# Shaping a nanobody against an Iodobacter MmcQ/YjbR family protein

Our target was an MmcQ/YjbR family DNA-binding protein from Iodobacter: MDIEATKNYCRSLAGASEKVFAAPANIHVFYVGDKQFAWFKTSQPEQGRLSIRSAAERFLELTDQEGIKPARYMQRFHWISISDLTSKESGFIRMLIDESYQKAFSNLTKKTQKNIKPVNS

Our starting binder was this nanobody: QVQLQESGGGLVQAGGSLRLSCAASERISSLNYMGWFRQGPGKEREFAAAINGFIGSTYYADSVKGRFTISRDNDKNTVYLQMNSLKPDDTAVYYCAAVKKLDLYKGFTPSGFNYWGQGTQVTVSS

The two are predicted to dock like this:
Amino acid sequence: MDIEATKNYCRSLAGASEKVFAAPANIHVFYVGDKQFAWFKTSQPEQGRLSIRSAAERFLELTDQEGIKPARYMQRFHWISISDLTSKESGFIRMLIDESYQKAFSNLTKKTQKNIKPVNS
Amino acid sequence: QVQLQESGGGLVQAGGSLRLSCAASERISSLNYMGWFRQGPGKEREFAAAINGFIGSTYYADSVKGRFTISRDNDKNTVYLQMNSLKPDDTAVYYCAAVKKLDLYKGFTPSGFNYWGQGTQVTVSS
Repeated sequence: MDIEATKNYCRSLAGASEKVFAAPANIHVFYVGDKQFAWFKTSQPEQGRLSIRSAAERFLELTDQEGIKPARYMQRFHWISISDLTSKESGFIRMLIDESYQKAFSNLTKKTQKNIKPVNS
Repeated sequence: QVQLQESGGGLVQAGGSLRLSCAASERISSLNYMGWFRQGPGKEREFAAAINGFIGSTYYADSVKGRFTISRDNDKNTVYLQMNSLKPDDTAVYYCAAVKKLDLYKGFTPSGFNYWGQGTQVTVSS
């Protein structure tokens, strides 16, 4: 999936916001409420690498795929990193982002969840 | 457990439109995905469209992109398939399907879905 198209998809999700963190972090972060659901690396090496949440039961099967690894410093939280988005099917990448967003959303307070009304819920 | 009932099939001329409905016995937001598969004469059942039950994001087979639209009405526990610009090749039995937790390795294939409707015939005449 194209990297800018992937960012646009993240941006389109209900209640999505974003912030860019410069050096030393060098990440472009997407949030729902106060919870992060996607990071894009903004610097070399691996500029454009996507990091997202995964369900604990999916973590091992996802990290077995070529180009998908545990996210650095976040393995115990079951974050994964995808180093080459362009080699992956766009539907597959969107499904992974949907799951990450849903997990982040589920960690919000009930009040915040009600204030963020997914268009199709 | 999840019961699915399709409606809206029929005969239509090429270039015409048809809307299929699928009523679910559970809330759509409790299902990981709902969607439509189709099986044409002499062909295997193939993916047409799906919708994420919680987020509402939509997915389409390349053969129907731009012509078919999947949507939902949560209050009625119903998913719709709006089919426009119909071609004779769209002639098939259309099946509503659902899954509570999609296996990402199976993806949008028949083996990835656990609950099925009875099917509704769509026939597109030239």

The site was largely helical. Target residues Arg94, Met95 and Asp98 faced the nanobody's CDR2 loop, while Glu57, Arg58, Glu61 and Gln65 faced CDR3. Both CDR1 and CDR3 also reached target Met95. Numbering ran sequentially along each chain, without an antibody scheme.

Every structure here was a computed model, and every outcome a prediction drawn from such models, with nothing measured. In each trial, a script mutated the best design so far, which I'll call the parent sequence.

## CDR1, CDR3 and the surface around target Met95

Trial 1 made Y33M/K101Q. Binder Tyr33 had rested on target Met95, and Lys101 had formed a salt bridge with target Glu57 while lying against the like-charged Arg58. Should these mutations be made, the prediction ran, recognition of the target would deteriorate. Met33 only grazed target Met95, and Gln101 only grazed Arg58. Either the reduced packing or the lost charge pair could have been responsible.

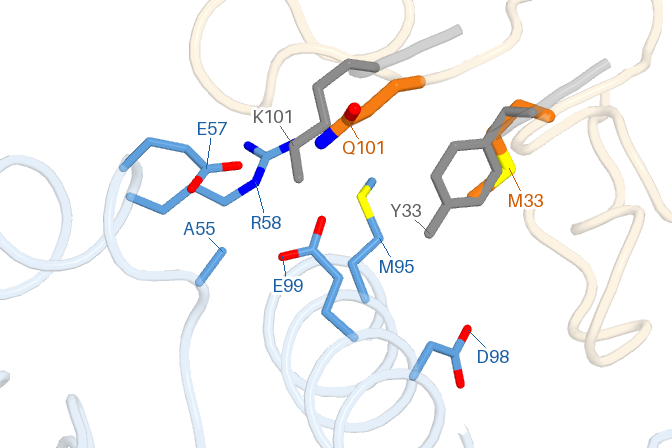
Y33M/K101Q near target Glu57, Arg58 and Met95, with old side chains in gray, new ones in orange and target residues in blue. Only one of the repeated predictions is pictured each time, with dashes for its possible hydrogen bonds; the description keeps to bonds found in a majority of the models.

Trial 2 made N32I/L102D. Binder Asn32 had hydrogen-bonded to target Glu99, while Leu102 had touched target Met95 and made a backbone hydrogen bond to Arg58. Bearing these substitutions, the binder was predicted to bind far less strongly. It could not be placed reliably on the target. Losing a hydrogen bond or setting a charge against methionine might each have been costly.

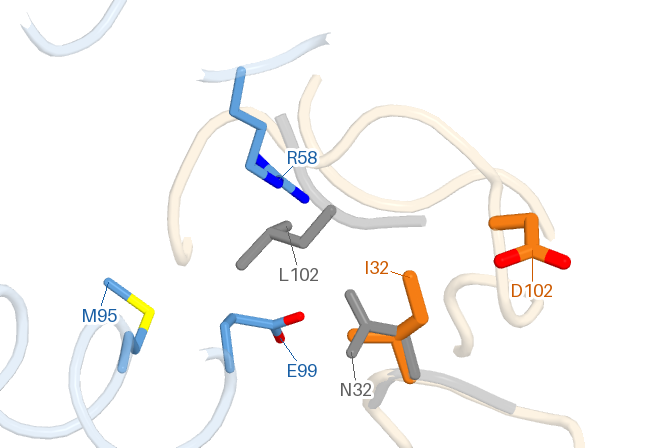
N32I/L102D laid onto the parent's pose, beside target Arg58, Met95 and Glu99.

Trial 3 made L104Y, where the binder's leucine had lain against target Arg58 and Met95. For predicted binding, the mutation was essentially inconsequential, so the parent sequence stayed. Tyr104 kept target Arg58 and reached Leu62, Phe92, Leu96 and Glu99, but left Met95. The new contacts may simply have offset the lost one.

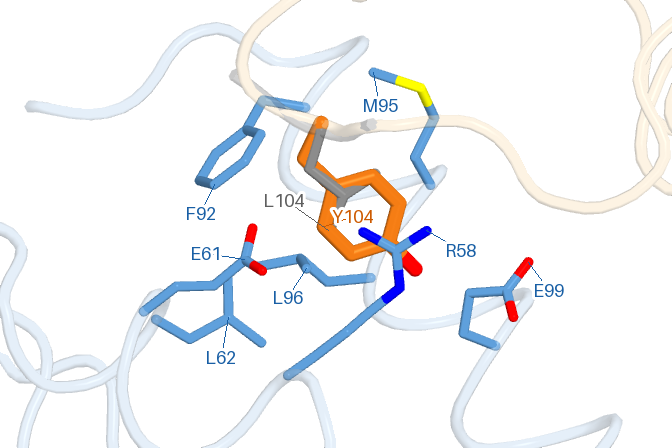
L104Y among target Arg58, Leu62, Phe92, Met95, Leu96 and Glu99.

## CDR2 at target Asp98, CDR3 at target Arg58

Trial 4 made S57R/L102T. Binder Ser57 had hydrogen-bonded to target Asp98, and Leu102 had met target Arg58 and Met95. Were both changed, recognition was expected to deteriorate sharply. No trustworthy arrangement of the complex emerged. Arginine might have been too bulky despite its complementary charge, or threonine too polar beside methionine.

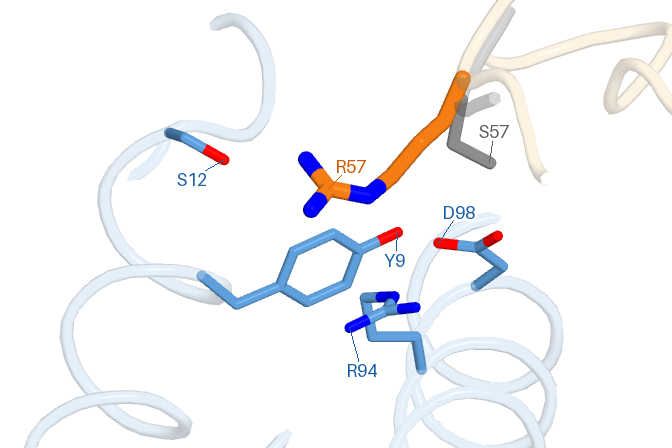
S57R with target Tyr9, Ser12, Arg94 and Asp98.

Trial 5 made I55T/Y105F. Binder Ile55 had leaned on target Asp98 and Tyr101. Binder Tyr105 had touched target Glu61 and Gln65, hydrogen-bonding to the Glu61 backbone. With this pair, the binder was predicted to bind more strongly, and it became the parent sequence.

Thr55 kept its neighbors, reached target Leu13 and hydrogen-bonded to Asp98. Binder Phe105 gave up the backbone bond but added target Leu62. Nearby, binder Asn52 and Ser57 gained hydrogen bonds to target Asp98 and Tyr9, respectively. A richer polar network and better hydrophobic packing were both plausible causes, and neither mutation was tested alone.

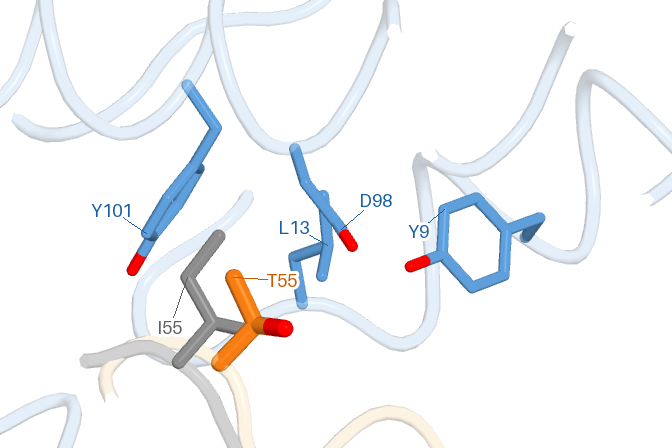
I55T with target Tyr9, Leu13, Asp98 and Tyr101.

Trial 6 made G53W/L104Y. Binder Gly53 had just brushed target Val119, and Leu104 had sat against target Arg58 and Met95. For modeled binding, the combination was harmful. Trp53 found no lasting partner, while Tyr104 shifted to target Leu62, Phe92, Leu96 and Glu99. Because L104Y had been neutral, albeit in an earlier parent, suspicion fell on the tryptophan, which may have strained the loop.

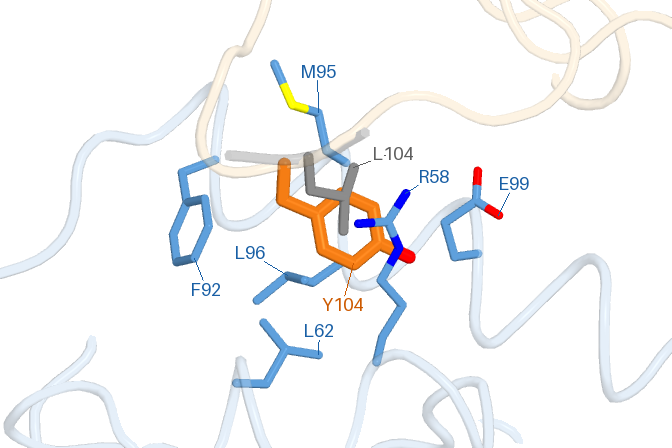
L104Y beside target Arg58, Leu62, Phe92, Met95, Leu96 and Glu99.

Trial 7 made K101L/D103W. Binder Lys101 had paired with target Glu57, whereas binder Asp103 had sat near another negative charge, target Glu61. Should both be replaced, recognition was predicted to deteriorate greatly. The modeling gave no dependable placement, so contacts could not explain the result. As in trial 1, the salt-bridging lysine was gone, but again a second mutation clouded its role.

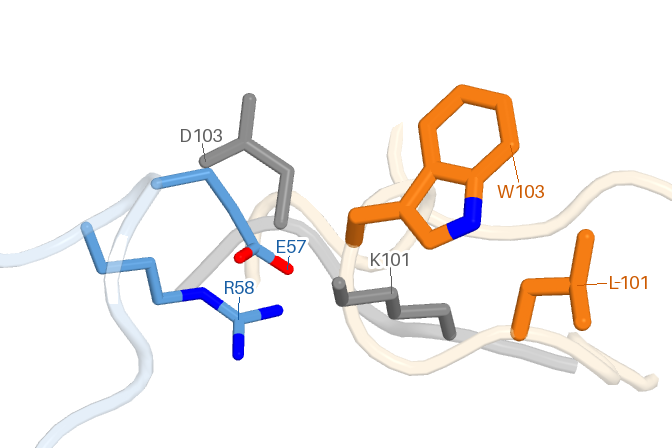
K101L/D103W laid onto the parent's pose, beside target Glu57 and Arg58.

Trial 8 made L102V. In this parent, binder Leu102 had offered only its backbone hydrogen bond to target Arg58. Carrying valine, the binder was computed to bind more strongly, and the mutation joined the parent sequence. Val102 kept that bond and settled against target Met95. Binder Tyr33 also gained a hydrogen bond to target Asp98, and binder Phe105 reached target Phe92. A compact, nonpolar branch probably seated the loops better, whereas the polar replacements here had both belonged to pairs that fared badly.

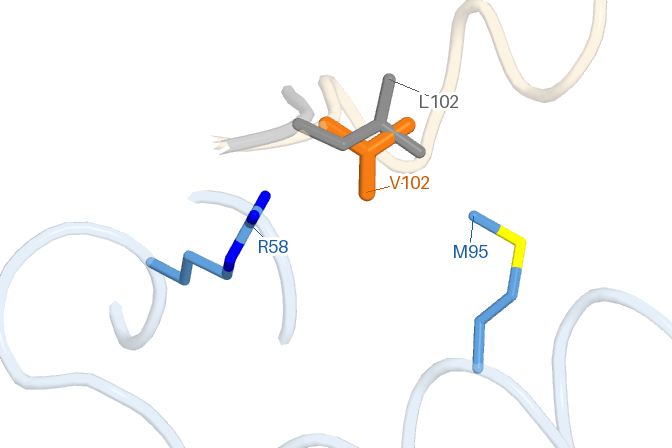
L102V with target Arg58 and Met95.

Trial 9 made N52Y, where the binder's asparagine had both touched and hydrogen-bonded to target Asp98. For predicted binding, this was harmful. Tyr52 still touched Asp98, but its hydrogen bond went to target Gln102. Binder Tyr33 lost its own bond to Asp98, Thr55 lost its packing there, and Phe54 lost a backbone bond to target Lys117. The large ring seemed to have unsettled a whole network.

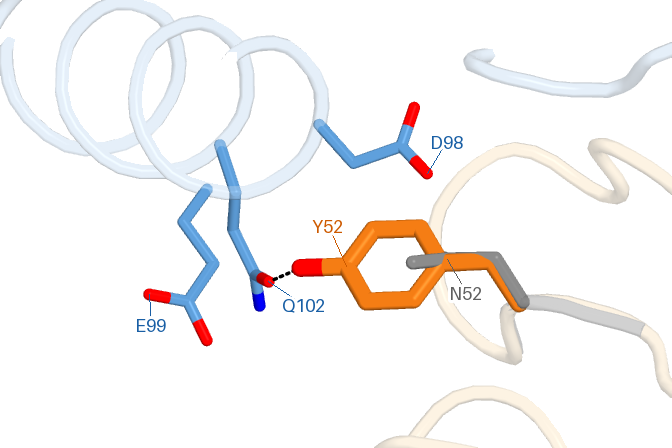
N52Y with target Asp98, Glu99 and Gln102.

## Around target Tyr9, Arg94 and Phe92

Trial 10 made Y59H. Binder Tyr59 had lain across target Arg94 and Met95 and hydrogen-bonded to Asp98. Were histidine put there, recognition was expected to continue much as before, and the parent sequence stood. His59 touched target Tyr9 and Arg94, giving up Met95 and Asp98. New packing elsewhere, binder Leu104 on target Phe92 and binder Phe108 on target Gly91, may have compensated.

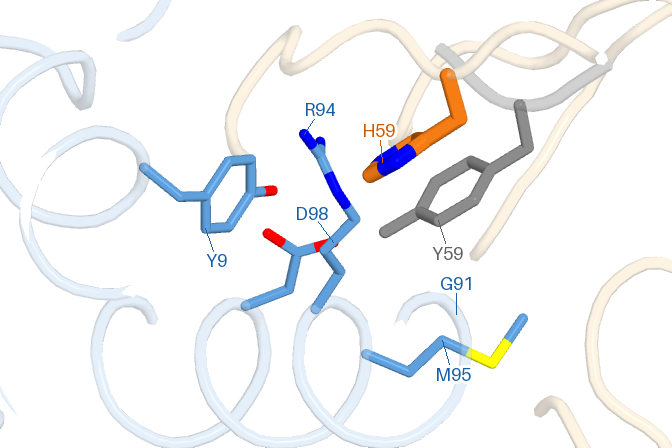
Y59H with target Tyr9, Gly91, Arg94, Met95 and Asp98.

Trial 11 made L104F, at a binder leucine that by then contacted target Arg58, Leu62 and Met95. Bearing phenylalanine, the binder was predicted to bind with about the same strength, and the mutation was not kept. The ring retained those partners and added target Phe92, Leu96 and Glu99. As with tyrosine, this patch apparently accommodated an aromatic ring without rewarding it.

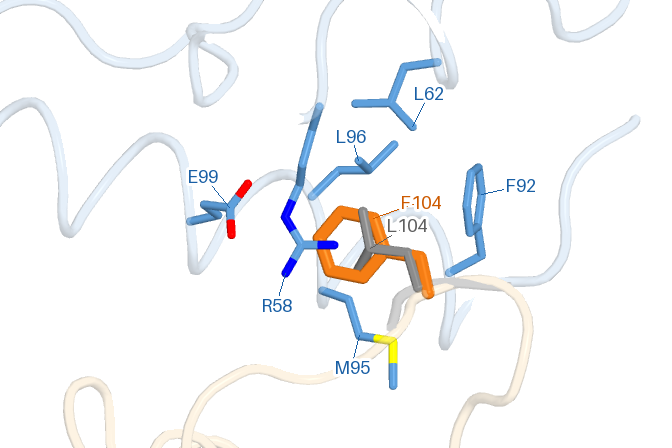
L104F among target Arg58, Leu62, Phe92, Met95, Leu96 and Glu99.

Trial 12 made Y33Q/S57P. Binder Tyr33 had covered target Met95 and hydrogen-bonded to Asp98, while Ser57 had bonded to target Tyr9 and Asp98. For computed binding, the pair was severely harmful. The binder's position became too uncertain to read contacts from. Proline lacked serine's hydroxyl and constrained the backbone, and glutamine lacked tyrosine's ring, so either could have disrupted the site.

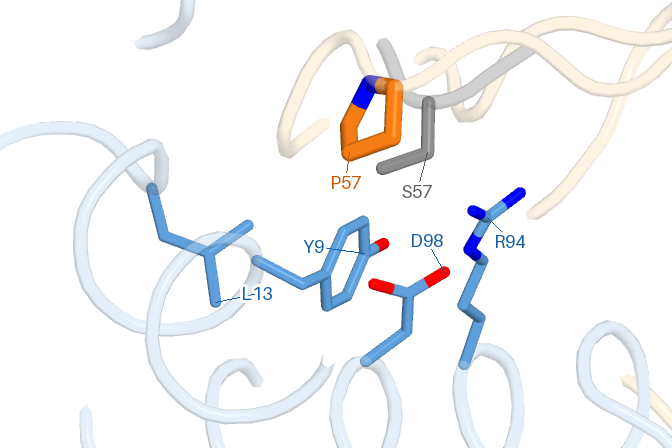
S57P with target Tyr9, Leu13, Arg94 and Asp98.

Trial 13 made Y59H/L104V. Binder Tyr59 had engaged target Arg94, Met95 and Asp98, and Leu104 had touched target Arg58, Leu62 and Met95. Should both be made, recognition was predicted to improve, and this became the parent sequence.

His59 lay against target Tyr9 and Arg94, this time hydrogen-bonding to Arg94 and Asp98. Val104 nestled among target Arg58, Phe92, Met95 and Leu96. Since Y59H alone had changed little in the same parent, valine appeared to make the difference, at least alongside histidine, perhaps by allowing a closer fit.

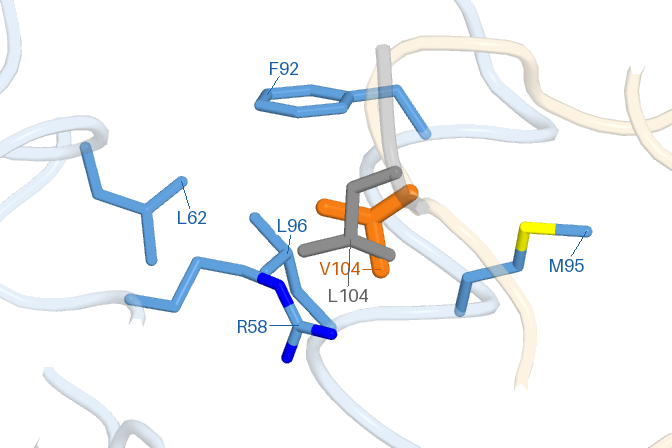
L104V among target Arg58, Leu62, Phe92, Met95 and Leu96.

Trial 14 made V104T, exchanging a methyl for a hydroxyl where the binder had touched target Arg58, Phe92, Met95 and Leu96. With threonine, the binder was expected to bind less strongly. Thr104 kept the hydrophobic neighbors but lost Arg58, which formed a salt bridge with binder Asp103. The shape had hardly changed, so the likely cost was a polar group in oily surroundings.

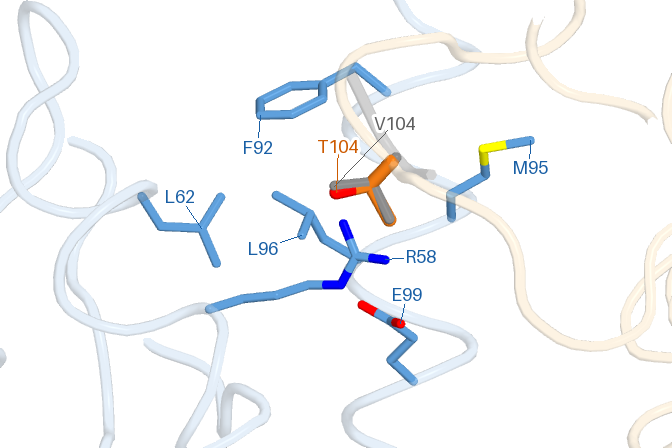
V104T among target Arg58, Phe92, Met95 and Leu96.

Trial 15 made S57G. Binder Ser57 had rested on target Tyr9 and hydrogen-bonded to both Tyr9 and Asp98. For predicted binding, the mutation was harmful. Gly57 only skimmed target Tyr9 and Leu13, and binder His59 traded its hydrogen bond with target Arg94 for one with Tyr9. The missing hydroxyl probably mattered, and a looser backbone may have added to the cost.

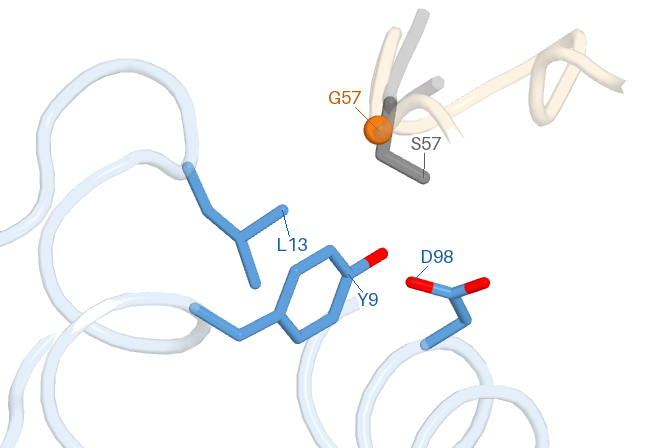
S57G with target Tyr9, Leu13 and Asp98.

## The whole interface

The best design came from trial 13 and carried I55T/Y59H/L102V/L104V/Y105F: QVQLQESGGGLVQAGGSLRLSCAASERISSLNYMGWFRQGPGKEREFAAAINGFTGSTHYADSVKGRFTISRDNDKNTVYLQMNSLKPDDTAVYYCAAVKKVDVFKGFTPSGFNYWGQGTQVTVSS

Its predicted binding was far better than that of the starting nanobody, although the modeled interface was only moderately certain.

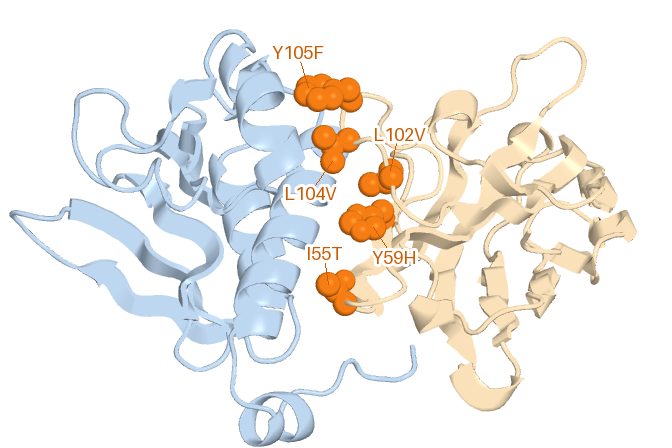
The whole final complex, with the target in pale blue, the binder in pale orange and side chains that differ from the start as orange spheres.

So what did this target want? Around target Asp98, the predictions favored hydrogen-bonding side chains: binder Tyr33, Asn52, Ser57 and His59, with the serine also bonding to target Tyr9. Beside them, binder Thr55 rested on target Tyr101, and binder Phe54 on target Gln102 and Phe105.

Around target Met95 and Phe92, they favored nonpolar packing, with compact valines at binder positions 102 and 104 and phenylalanines at 105 and 108. At the edge, binder Lys101 seemed worth keeping opposite target Glu57, though it was never changed alone.

They argued against a bulky ring at binder position 52, glycine at 57 and threonine at 104. Less directly, through paired mutations, they discouraged replacing Tyr33, or placing tryptophan at 53, arginine or proline at 57, or a polar residue at 102. Aromatic rings at 104 touched more of the target for no predicted gain, so matching the local shape and polarity appeared to matter more than adding bulk.